Designing a nanobody against a DUF2521 family protein

The target is a DUF2521 family protein from Sporolactobacillus: MGIVMDFQERQRHKQLDFERRALQDLSFEKIEKAIHRSFDLFIPAIPSGGGIALEMCAEYALEAFLLGSSMSRFGFYGENRETAYERCEASFARLLDDFCDFWQFWMPEDTRLSDLRQSCERYLREWWTDGFETSLKRWKLKLR

The starting nanobody, numbered sequentially along its chain, is: EVQLVESGGGLVQAGGSLRLSCVASGISLRGGYLAWYRQPPGNERDWVATIGKRRPFYADSVKGRFTVSRDNAKNTLYLQMNSLEPEDTATYYCWDKAAKIWGQGTLVTVSS

The two are predicted to dock like this:
């Protein structure tokens, strides 16, 4: 059955393809390296070893990546990365708060929460930036 | 007054099931990180399961057998325990990290 999709269906298929490409950009090895860069000092507090940390950090990485990707059109139309970031600052702050809450659950009472928050922010911002730049490159290639 | 009250414990045979409840008063359980811990006789408290804003996490020893859930309308945390084993015998506690409070516990005894 060769059903011709309507406009809304075609937009949904474009979004799904975009999301699939984002998942291909996030590899197990890339995520593990990013976890070690930001969370080496905090991982030992999680009792089931690296499995829980890897799974949750991967989920947050994807969300940050997609948030950055969603801002790439503003970069294509001339905004620099910082201006584009400001458009989603509230969404990023909510994601950061949620991610910090995950880590804080496991942390001892004497943990410096500002250090933890800084690590969480660095990790998420790296993925946000990667999503922004990767998607911006795709925008530019599409219009060549 | 802020408190957590566990219930639903009891004596059950191996292979059986129990559902534990933790009712909160004086605080909201909405959106927070909540956990079940258990203390086997003569031992320290062990982590069992955690529920936060995303999917729950489980200790390896209970994964696949236990399910944690939250009912925000009833301000209640649940632990569904299936395929119980004698090693699951413990006093079960709910924990709210943000409020730093424990419940008083409910005893689960699994007979062989």
């Amino acid at each position: 059955m060769g059903i011709v999709m309507d406009f809304q269906e075609r937009q949904r298929h474009k979004q799904l393809d975009f999301e699939r490409r984002a998942l291909q950009d996030l590899s197990f090895e890339k995520i593990e390296k990013a976890i070690h860069r930001s969370f080496d000092l905090f991982i030992p507090a999680i009792p089931s070893g690296g499995g829980i940390a890897l799974e949750m950090c991967a989920e947050y990485a994807l969300e940050a990546f997609l948030l950055g990707s969603s801002m790439s059109r503003f970069g294509f139309y001339g905004e620099n990365r910082e201006t584009a970031y400001e458009r989603c600052e509230a969404s990023f702050a909510r994601l950061l708060d949620d991610f910090c809450d995950f880590w804080q659950f496991w942390m001892p009472e004497d943990t410096r929460l500002s250090d933890l928050r800084q690590s969480c922010e660095r990790y998420l911002r790296e993925w946000w930036t990667d999503g922004f730049e990767t998607s911006l490159k795709r925008w530019k290639l599409k219009l060549r | 007054e802020v408190q957590l009250v566990e219930s639903g414990g009891g004596l059950v045979q191996a292979g059986g099931s129990l559902r534990l409840s933790c009712v909160a008063s004086g605080i909201s359980l909405r959106g927070g990180y909540l956990a079940w811990y258990r203390q086997p006789p003569g031992n320290e408290r062990d982590w069992v399961a955690t529920i936060g804003k995303r999917r729950p996490f489980y200790a390896d020893s209970v994964k696949g057998r236990f399910t944690v859930s939250r009912d925000n309308a009833k301000n209640t945390l649940y632990l569904q325990m299936n395929s119980l084993e004698p090693e699951d015998t413990a006093t079960y506690y709910c924990w709210d990290k943000a409020a730093k409070i424990w419940g008083q516990g409910t005893l689960v005894t699994v007979s062989s």

All structures and effects described here are computed predictions, judged at the binding interface, and none is a measurement.

Step 1. Problem: The starting nanobody is the first template, meaning the best design so far. Its Tyr33, in CDR1, lies against target Asp101, Phe102 and Phe105, while Tyr58, in CDR2, grazes target Ser48. What happens with glycine in place of Tyr33 and valine in place of Tyr58? Solution: The pair is predicted to destabilize the complex greatly, leaving no reliable pose. Losing the well-packed ring at 33 is the likelier cause, though neither mutation is tested alone.

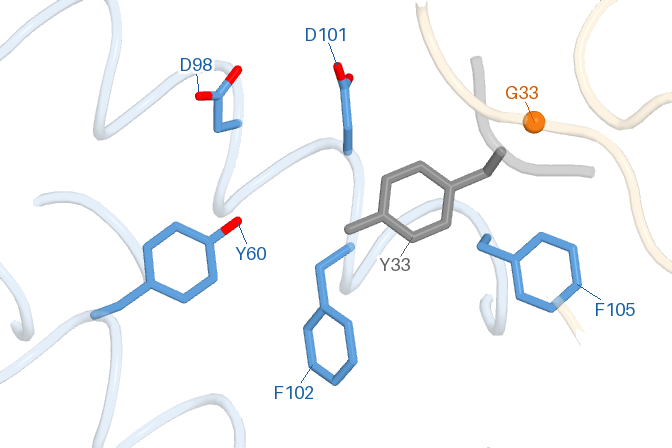
Glycine in place of binder Tyr33, with the old side chain gray, the new residue orange, and target Asp101, Phe102 and Phe105 blue. In every panel, a dashed line is a polar contact in that particular model; the text counts only contacts that most of the models share.

Step 2. Problem: Binder Phe57, in CDR2, rests on target Ile52, Met56 and Phe102. Can the template take methionine in place of Phe57, with glutamate in place of Tyr33? Solution: The variant is predicted to bind far worse, and its position is uncertain. Two packing rings are gone, and target Asp101 may repel the new glutamate.

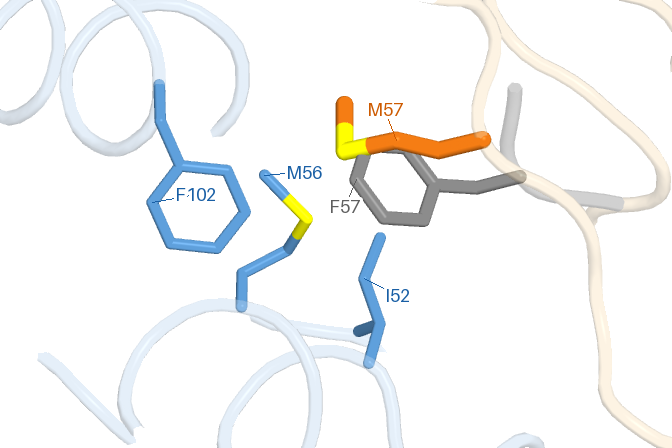
Methionine in place of binder Phe57, with target Ile52, Met56 and Phe102.

Step 3. Problem: Binder Ala35 (CDR1) and Thr50 (CDR2) both touch target Phe105. What follows from glutamate in place of Ala35 and isoleucine in place of Thr50? Solution: These mutations are predicted to destabilize the complex severely, and no dependable pose emerges. Burying a larger, charged group against a nonpolar ring could be costly.

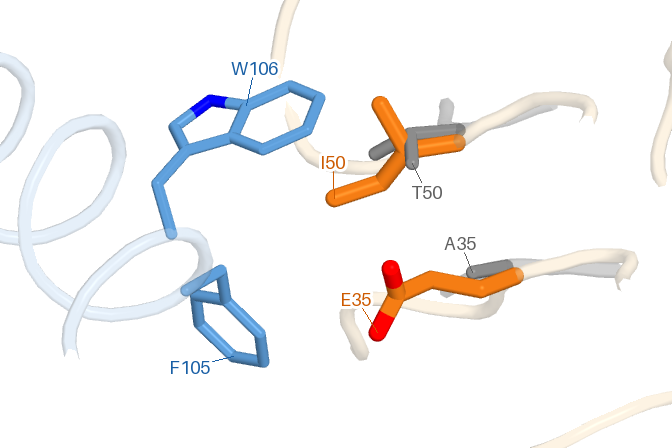
Glutamate in place of binder Ala35 and isoleucine in place of Thr50, with target Phe105 and Trp106.

Step 4. Problem: Binder Trp95, in CDR3, only brushes target Phe105. How does isoleucine in place of Trp95 fare alongside methionine in place of Phe57, the ring on target Ile52, Met56 and Phe102? Solution: Predicted binding is about the same, so the template stays. Ile95 makes no lasting contact, but Met57 still covers target Met56 and Phe102. A flexible hydrophobic chain apparently serves here, which points to Glu33 as the trouble in step 2.

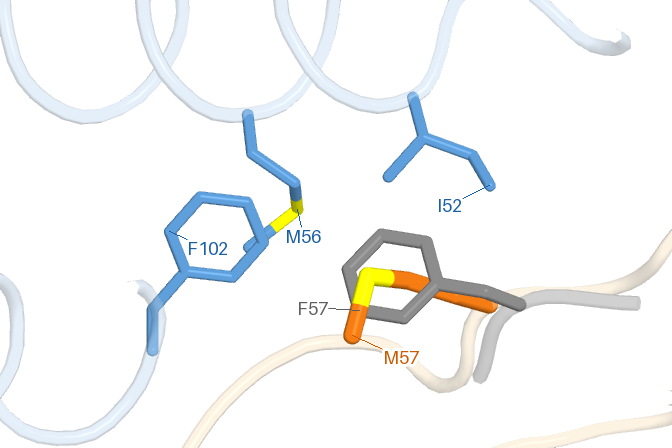
Methionine in place of binder Phe57, beside target Ile52, Met56 and Phe102.

Step 5. Problem: Binder Ala59, in CDR2, has no steady target contact, whereas Thr50 meets target Phe105. What about aspartate in place of Ala59 and isoleucine in place of Thr50? Solution: The predicted stability of the complex hardly changes, and the template is kept. Ile50 reaches target Phe105 and Trp106, while Asp59 finds no partner. This tolerance for isoleucine implicates Glu35 in step 3.

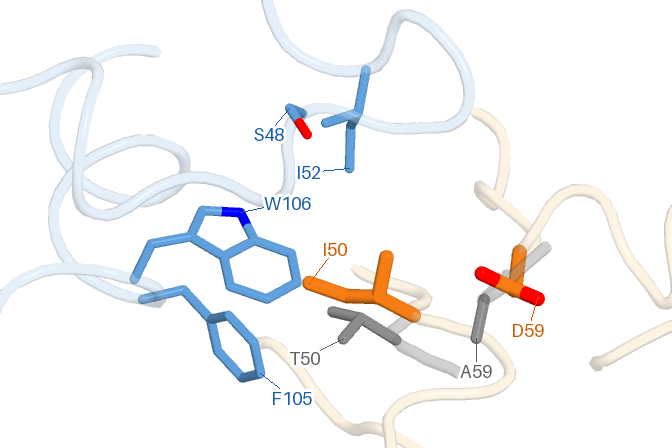
Isoleucine in place of binder Thr50 and aspartate in place of Ala59, with target Ser48, Phe105 and Trp106.

Step 6. Problem: In CDR2, binder Lys53 forms salt bridges with target Asp98 and Asp101, and Arg55 with target Glu55 and Glu59. What do arginine in place of Lys53 and tyrosine in place of Arg55 do? Solution: The pair is predicted to stabilize the complex and becomes the template. Arg53 pairs with target Asp98 and hydrogen-bonds to the Asp97 backbone. Tyr55 lies along target Met56, Glu59, Tyr60 and Glu63, hydrogen-bonding to Glu63. The added packing may outweigh the lost salt bridges, but credit cannot be divided.

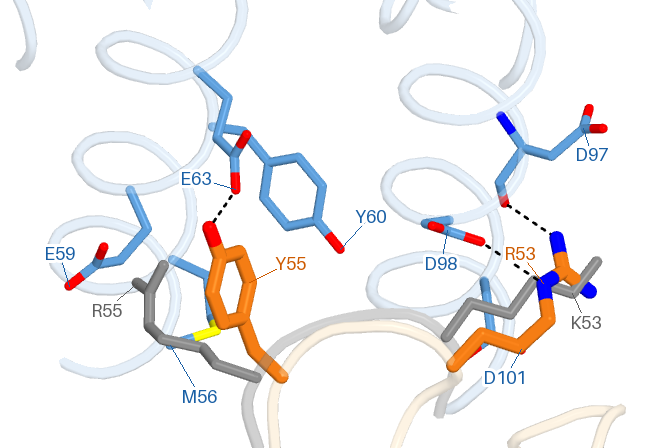
Arginine in place of binder Lys53 and tyrosine in place of Arg55, with target Met56, Glu59, Tyr60, Glu63, Asp97 and Asp98.

Step 7. Problem: Binder Tyr55 now spans that helical patch, and Ala98, in CDR3, has no steady partner. What comes of arginine in place of Tyr55 and serine in place of Ala98? Solution: This design is predicted to bind better and takes over as template. The restored Arg55 has new partners, forming salt bridges with target Glu63 and Asp98 and a hydrogen bond with Tyr60. Binder Tyr33 gains hydrogen bonds to the side chain and backbone of target Asp101, while Arg53 loses its bonds. A better-seated CDR2 may explain the gain. Ser98 makes no steady contact, so its role is unclear.

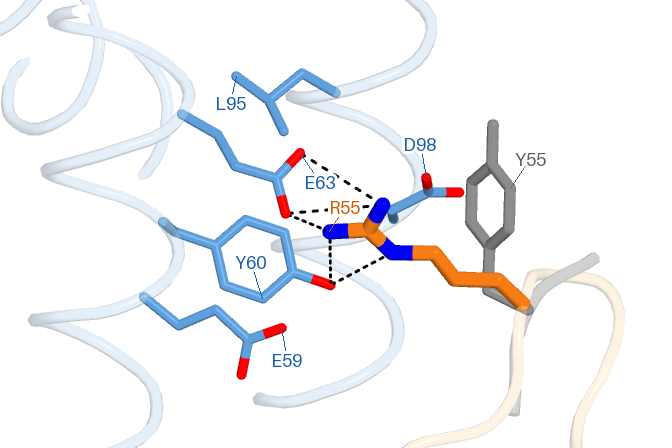
Arginine in place of binder Tyr55, with target Tyr60, Glu63 and Asp98.

Step 8. Problem: Binder Arg53 now just skims target Asp101, and Phe57 sits on target Phe102 and Phe105. Does it matter if we put lysine in place of Arg53 and isoleucine in place of Phe57? Solution: Predicted binding is far worse. The nanobody shifts, both new residues make only glancing contacts, and Tyr33 loses its hydrogen bonds to target Asp101. Branched isoleucine may fill the site poorly, although the lysine could also contribute.

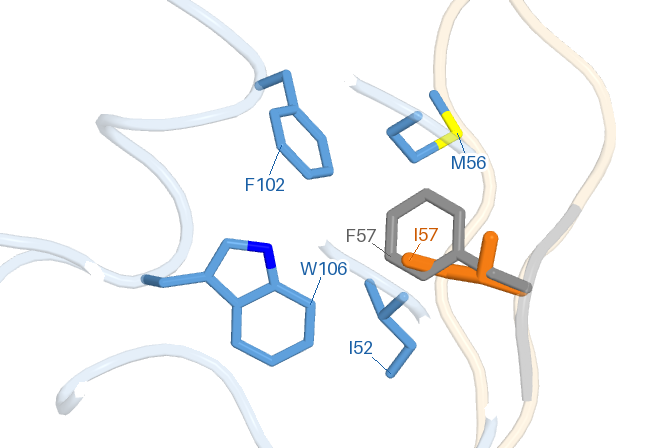
Isoleucine in place of binder Phe57, with target Ile52, Met56, Phe102 and Trp106.

Step 9. Problem: Binder Tyr33 bonds to target Asp101 and packs against Gln104 and Phe105, the ring that binder Thr50 also touches. How would arginine in place of Tyr33 and tyrosine in place of Thr50 do? Solution: They are predicted to destabilize the complex greatly. Arg33 pairs with target Asp98, and Tyr50 reaches target Ile52, Phe105 and Trp106, but the pose moves and binder Arg54 loses its packing on target Asp97, Asp98 and Asp101. The new contacts seem to come at the expense of the overall fit.

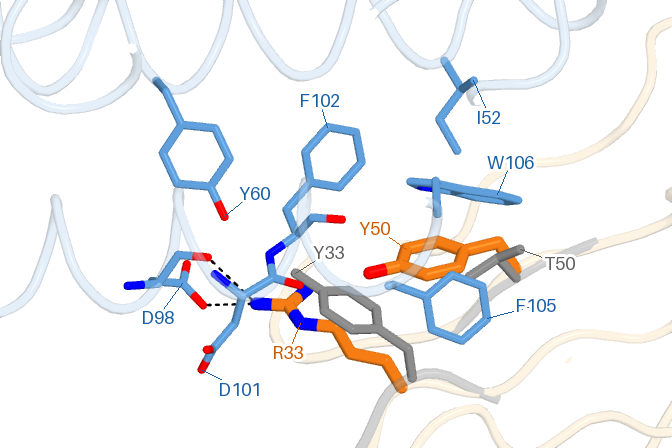
Arginine in place of binder Tyr33 and tyrosine in place of Thr50, with target Ile52, Asp98, Asp101, Phe105 and Trp106.

Step 10. Problem: Binder Arg54, in CDR2, lies across those three aspartates and forms a salt bridge with target Asp98, while binder Gly52 grazes target Asp101. What is the effect of aspartate in place of Gly52 and lysine in place of Arg54? Solution: The variant is predicted to bind far worse, with no trustworthy pose. Asp52 probably brings unwelcome negative charge to an acidic patch, and lysine lacks arginine's broad, flat tip.

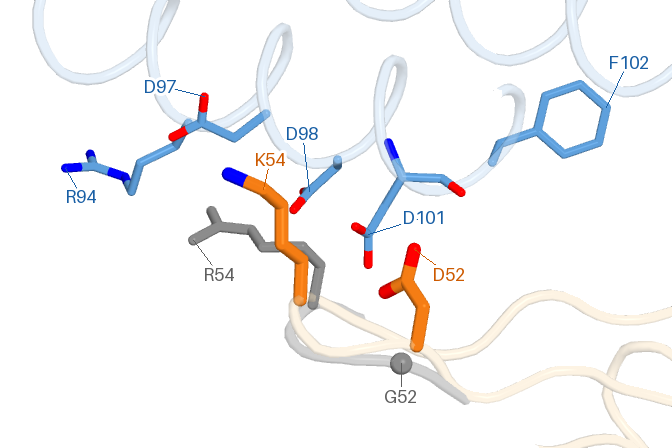
Aspartate in place of binder Gly52 and lysine in place of Arg54, with target Asp97, Asp98 and Asp101.

Step 11. Problem: Binder Tyr33 hydrogen-bonds to target Asp101, and Arg55 to target Tyr60, besides pairing with Glu63 and Asp98. What if we use phenylalanine in place of Tyr33 and leucine in place of Arg55? Solution: A large destabilization is predicted. Phe33 keeps the packing but loses both hydrogen bonds, and Leu55 touches only target Asp98. Nonpolar groups evidently cannot satisfy these polar partners, though either loss might dominate.

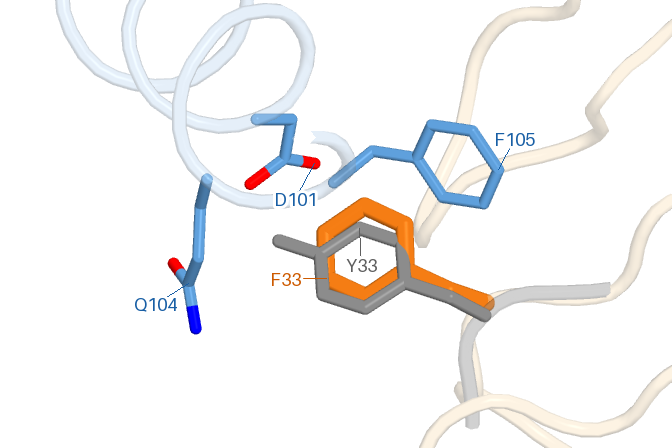
Phenylalanine in place of binder Tyr33, with target Asp101, Gln104 and Phe105.

Step 12. Problem: Binder Ala35 and Thr50 still flank target Phe105. How does the template respond to aspartate in place of Ala35 and asparagine in place of Thr50? Solution: Predicted binding is much worse, and no convincing pose is found. As in step 3, an acid at 35 probably suits the nonpolar ring poorly, and the polar asparagine may add to the cost.

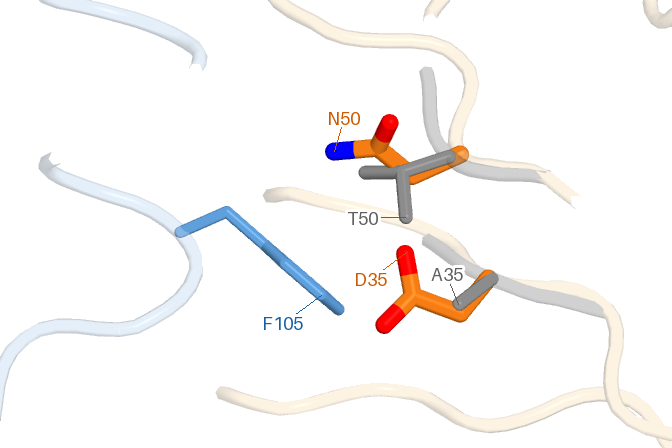
Aspartate in place of binder Ala35 and asparagine in place of Thr50, with target Phe105.

Step 13. Problem: Binder Arg30, in CDR1, has no lasting target contact, while Tyr33 engages target Asp101, Gln104 and Phe105. What results from glutamate in place of Arg30 and histidine in place of Tyr33? Solution: The variant is predicted to bind about as well, and the template stands. Glu30 stays unengaged, and His33 reproduces the packing and both hydrogen bonds to target Asp101. A ring with a suitably placed donor seems to be what counts.

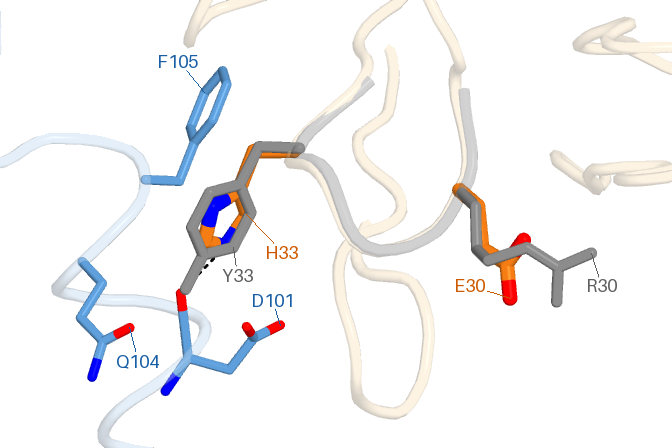
Glutamate in place of binder Arg30 and histidine in place of Tyr33, with target Asp101, Gln104 and Phe105.

Step 14. Problem: Binder Arg54 covers target Asp97, Asp98 and Asp101, and Lys100, in CDR3, lightly touches target Glu109. What do lysine in place of Arg54 and phenylalanine in place of Lys100 bring? Solution: The pair is predicted to destabilize the complex. Lys54 keeps only target Asp101, through packing and a backbone hydrogen bond, and Phe100 has no steady partner. The lost salt bridge to target Asp98 suggests that positive charge alone is not enough at 54.

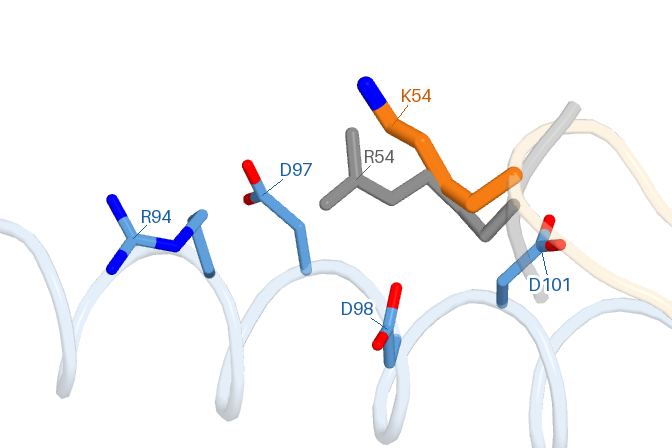
Lysine in place of binder Arg54, with target Asp97, Asp98 and Asp101.

Step 15. Problem: Binder Tyr33 and Thr50 share target Phe105, and the tyrosine also bonds to target Asp101. What happens with tryptophan in place of Tyr33 and proline in place of Thr50? Solution: This design is predicted to bind far worse. Both residues keep their packing partners, but Trp33 makes neither hydrogen bond. Its donor may be badly placed, and proline may strain the binder's strand.

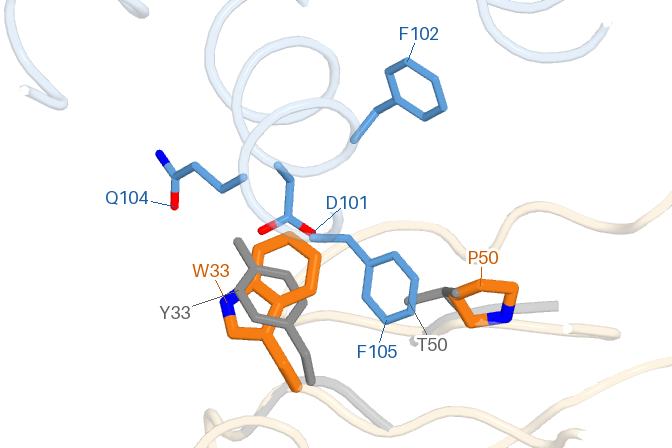
Tryptophan in place of binder Tyr33 and proline in place of Thr50, with target Asp101, Gln104 and Phe105.

Step 16. Problem: Binder Arg54 pairs with target Asp98, and Phe57 leans on target Phe102 and Phe105. How do leucine in place of Arg54 and methionine in place of Phe57 fare? Solution: They are predicted to destabilize the complex severely, leaving the pose undefined. Met57 was tolerated on an earlier template, so an uncharged leucine among the aspartates is the stronger suspect.

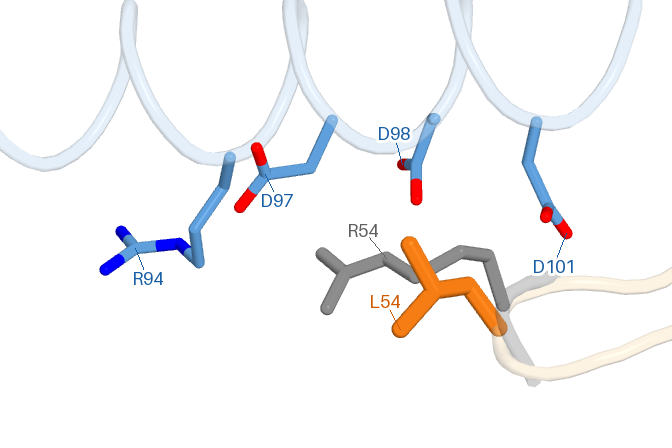
Leucine in place of binder Arg54, with target Asp97, Asp98 and Asp101.

Step 17. Problem: Binder Ala35 meets target Phe105, and Arg54 the target's aspartate cluster. What follows from leucine in place of Ala35 and valine in place of Arg54? Solution: Predicted binding is far worse, without a reliable pose. Valine cannot form the salt bridge, and leucine may crowd the ring.

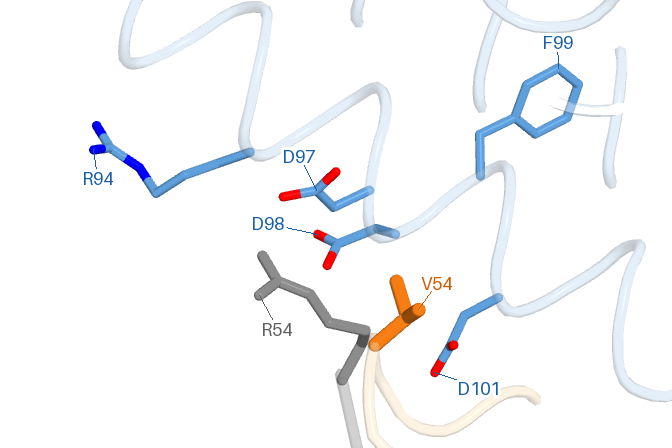
Valine in place of binder Arg54, with target Asp97, Asp98 and Asp101.

The best design is the template from step 7, which differs from the start only by arginine in place of Lys53 and serine in place of Ala98. It is predicted to bind far better than the start, with moderate confidence in its interface. Neither residue makes a firm target contact, so their effect may be indirect.

Its sequence is: EVQLVESGGGLVQAGGSLRLSCVASGISLRGGYLAWYRQPPGNERDWVATIGRRRPFYADSVKGRFTVSRDNAKNTLYLQMNSLEPEDTATYYCWDKSAKIWGQGTLVTVSS

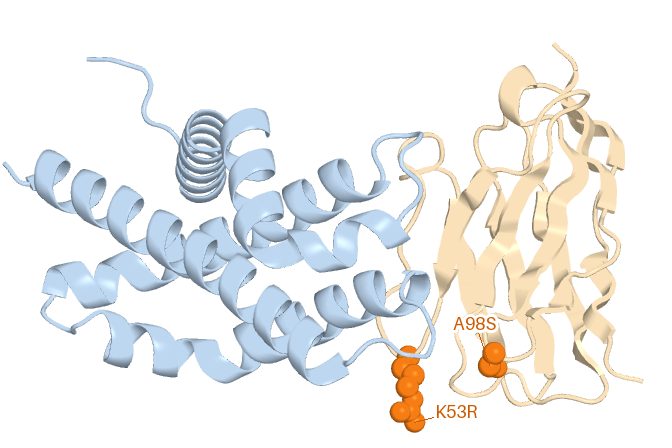
The final complex, with the target pale blue, the binder pale orange, and side chains that differ from the start as orange spheres.

The predictions favor a binder that encloses target Phe105, here using Tyr33, Ala35, Trp47, Thr50, Phe57, Trp95 and Lys97, the last also hydrogen-bonding to the backbone of target Gln104, Phe105 and Met107. Binder position 33 suits a ring that bonds to target Asp101, either tyrosine or histidine. Position 35 appears to need a small, uncharged residue. Threonine at 50 and phenylalanine at 57 fit, with isoleucine and methionine, respectively, tolerated on the starting template.

Against the target's acidic patch of Glu63, Asp97, Asp98 and Asp101, the predictions favor arginines at binder positions 54 and 55. They disfavor acids at 33, 35 or 52, nonpolar replacements for those arginines, and substitutions at 33 that lose the hydrogen bonds. Because the mutations all come in pairs, each single-position preference remains an inference.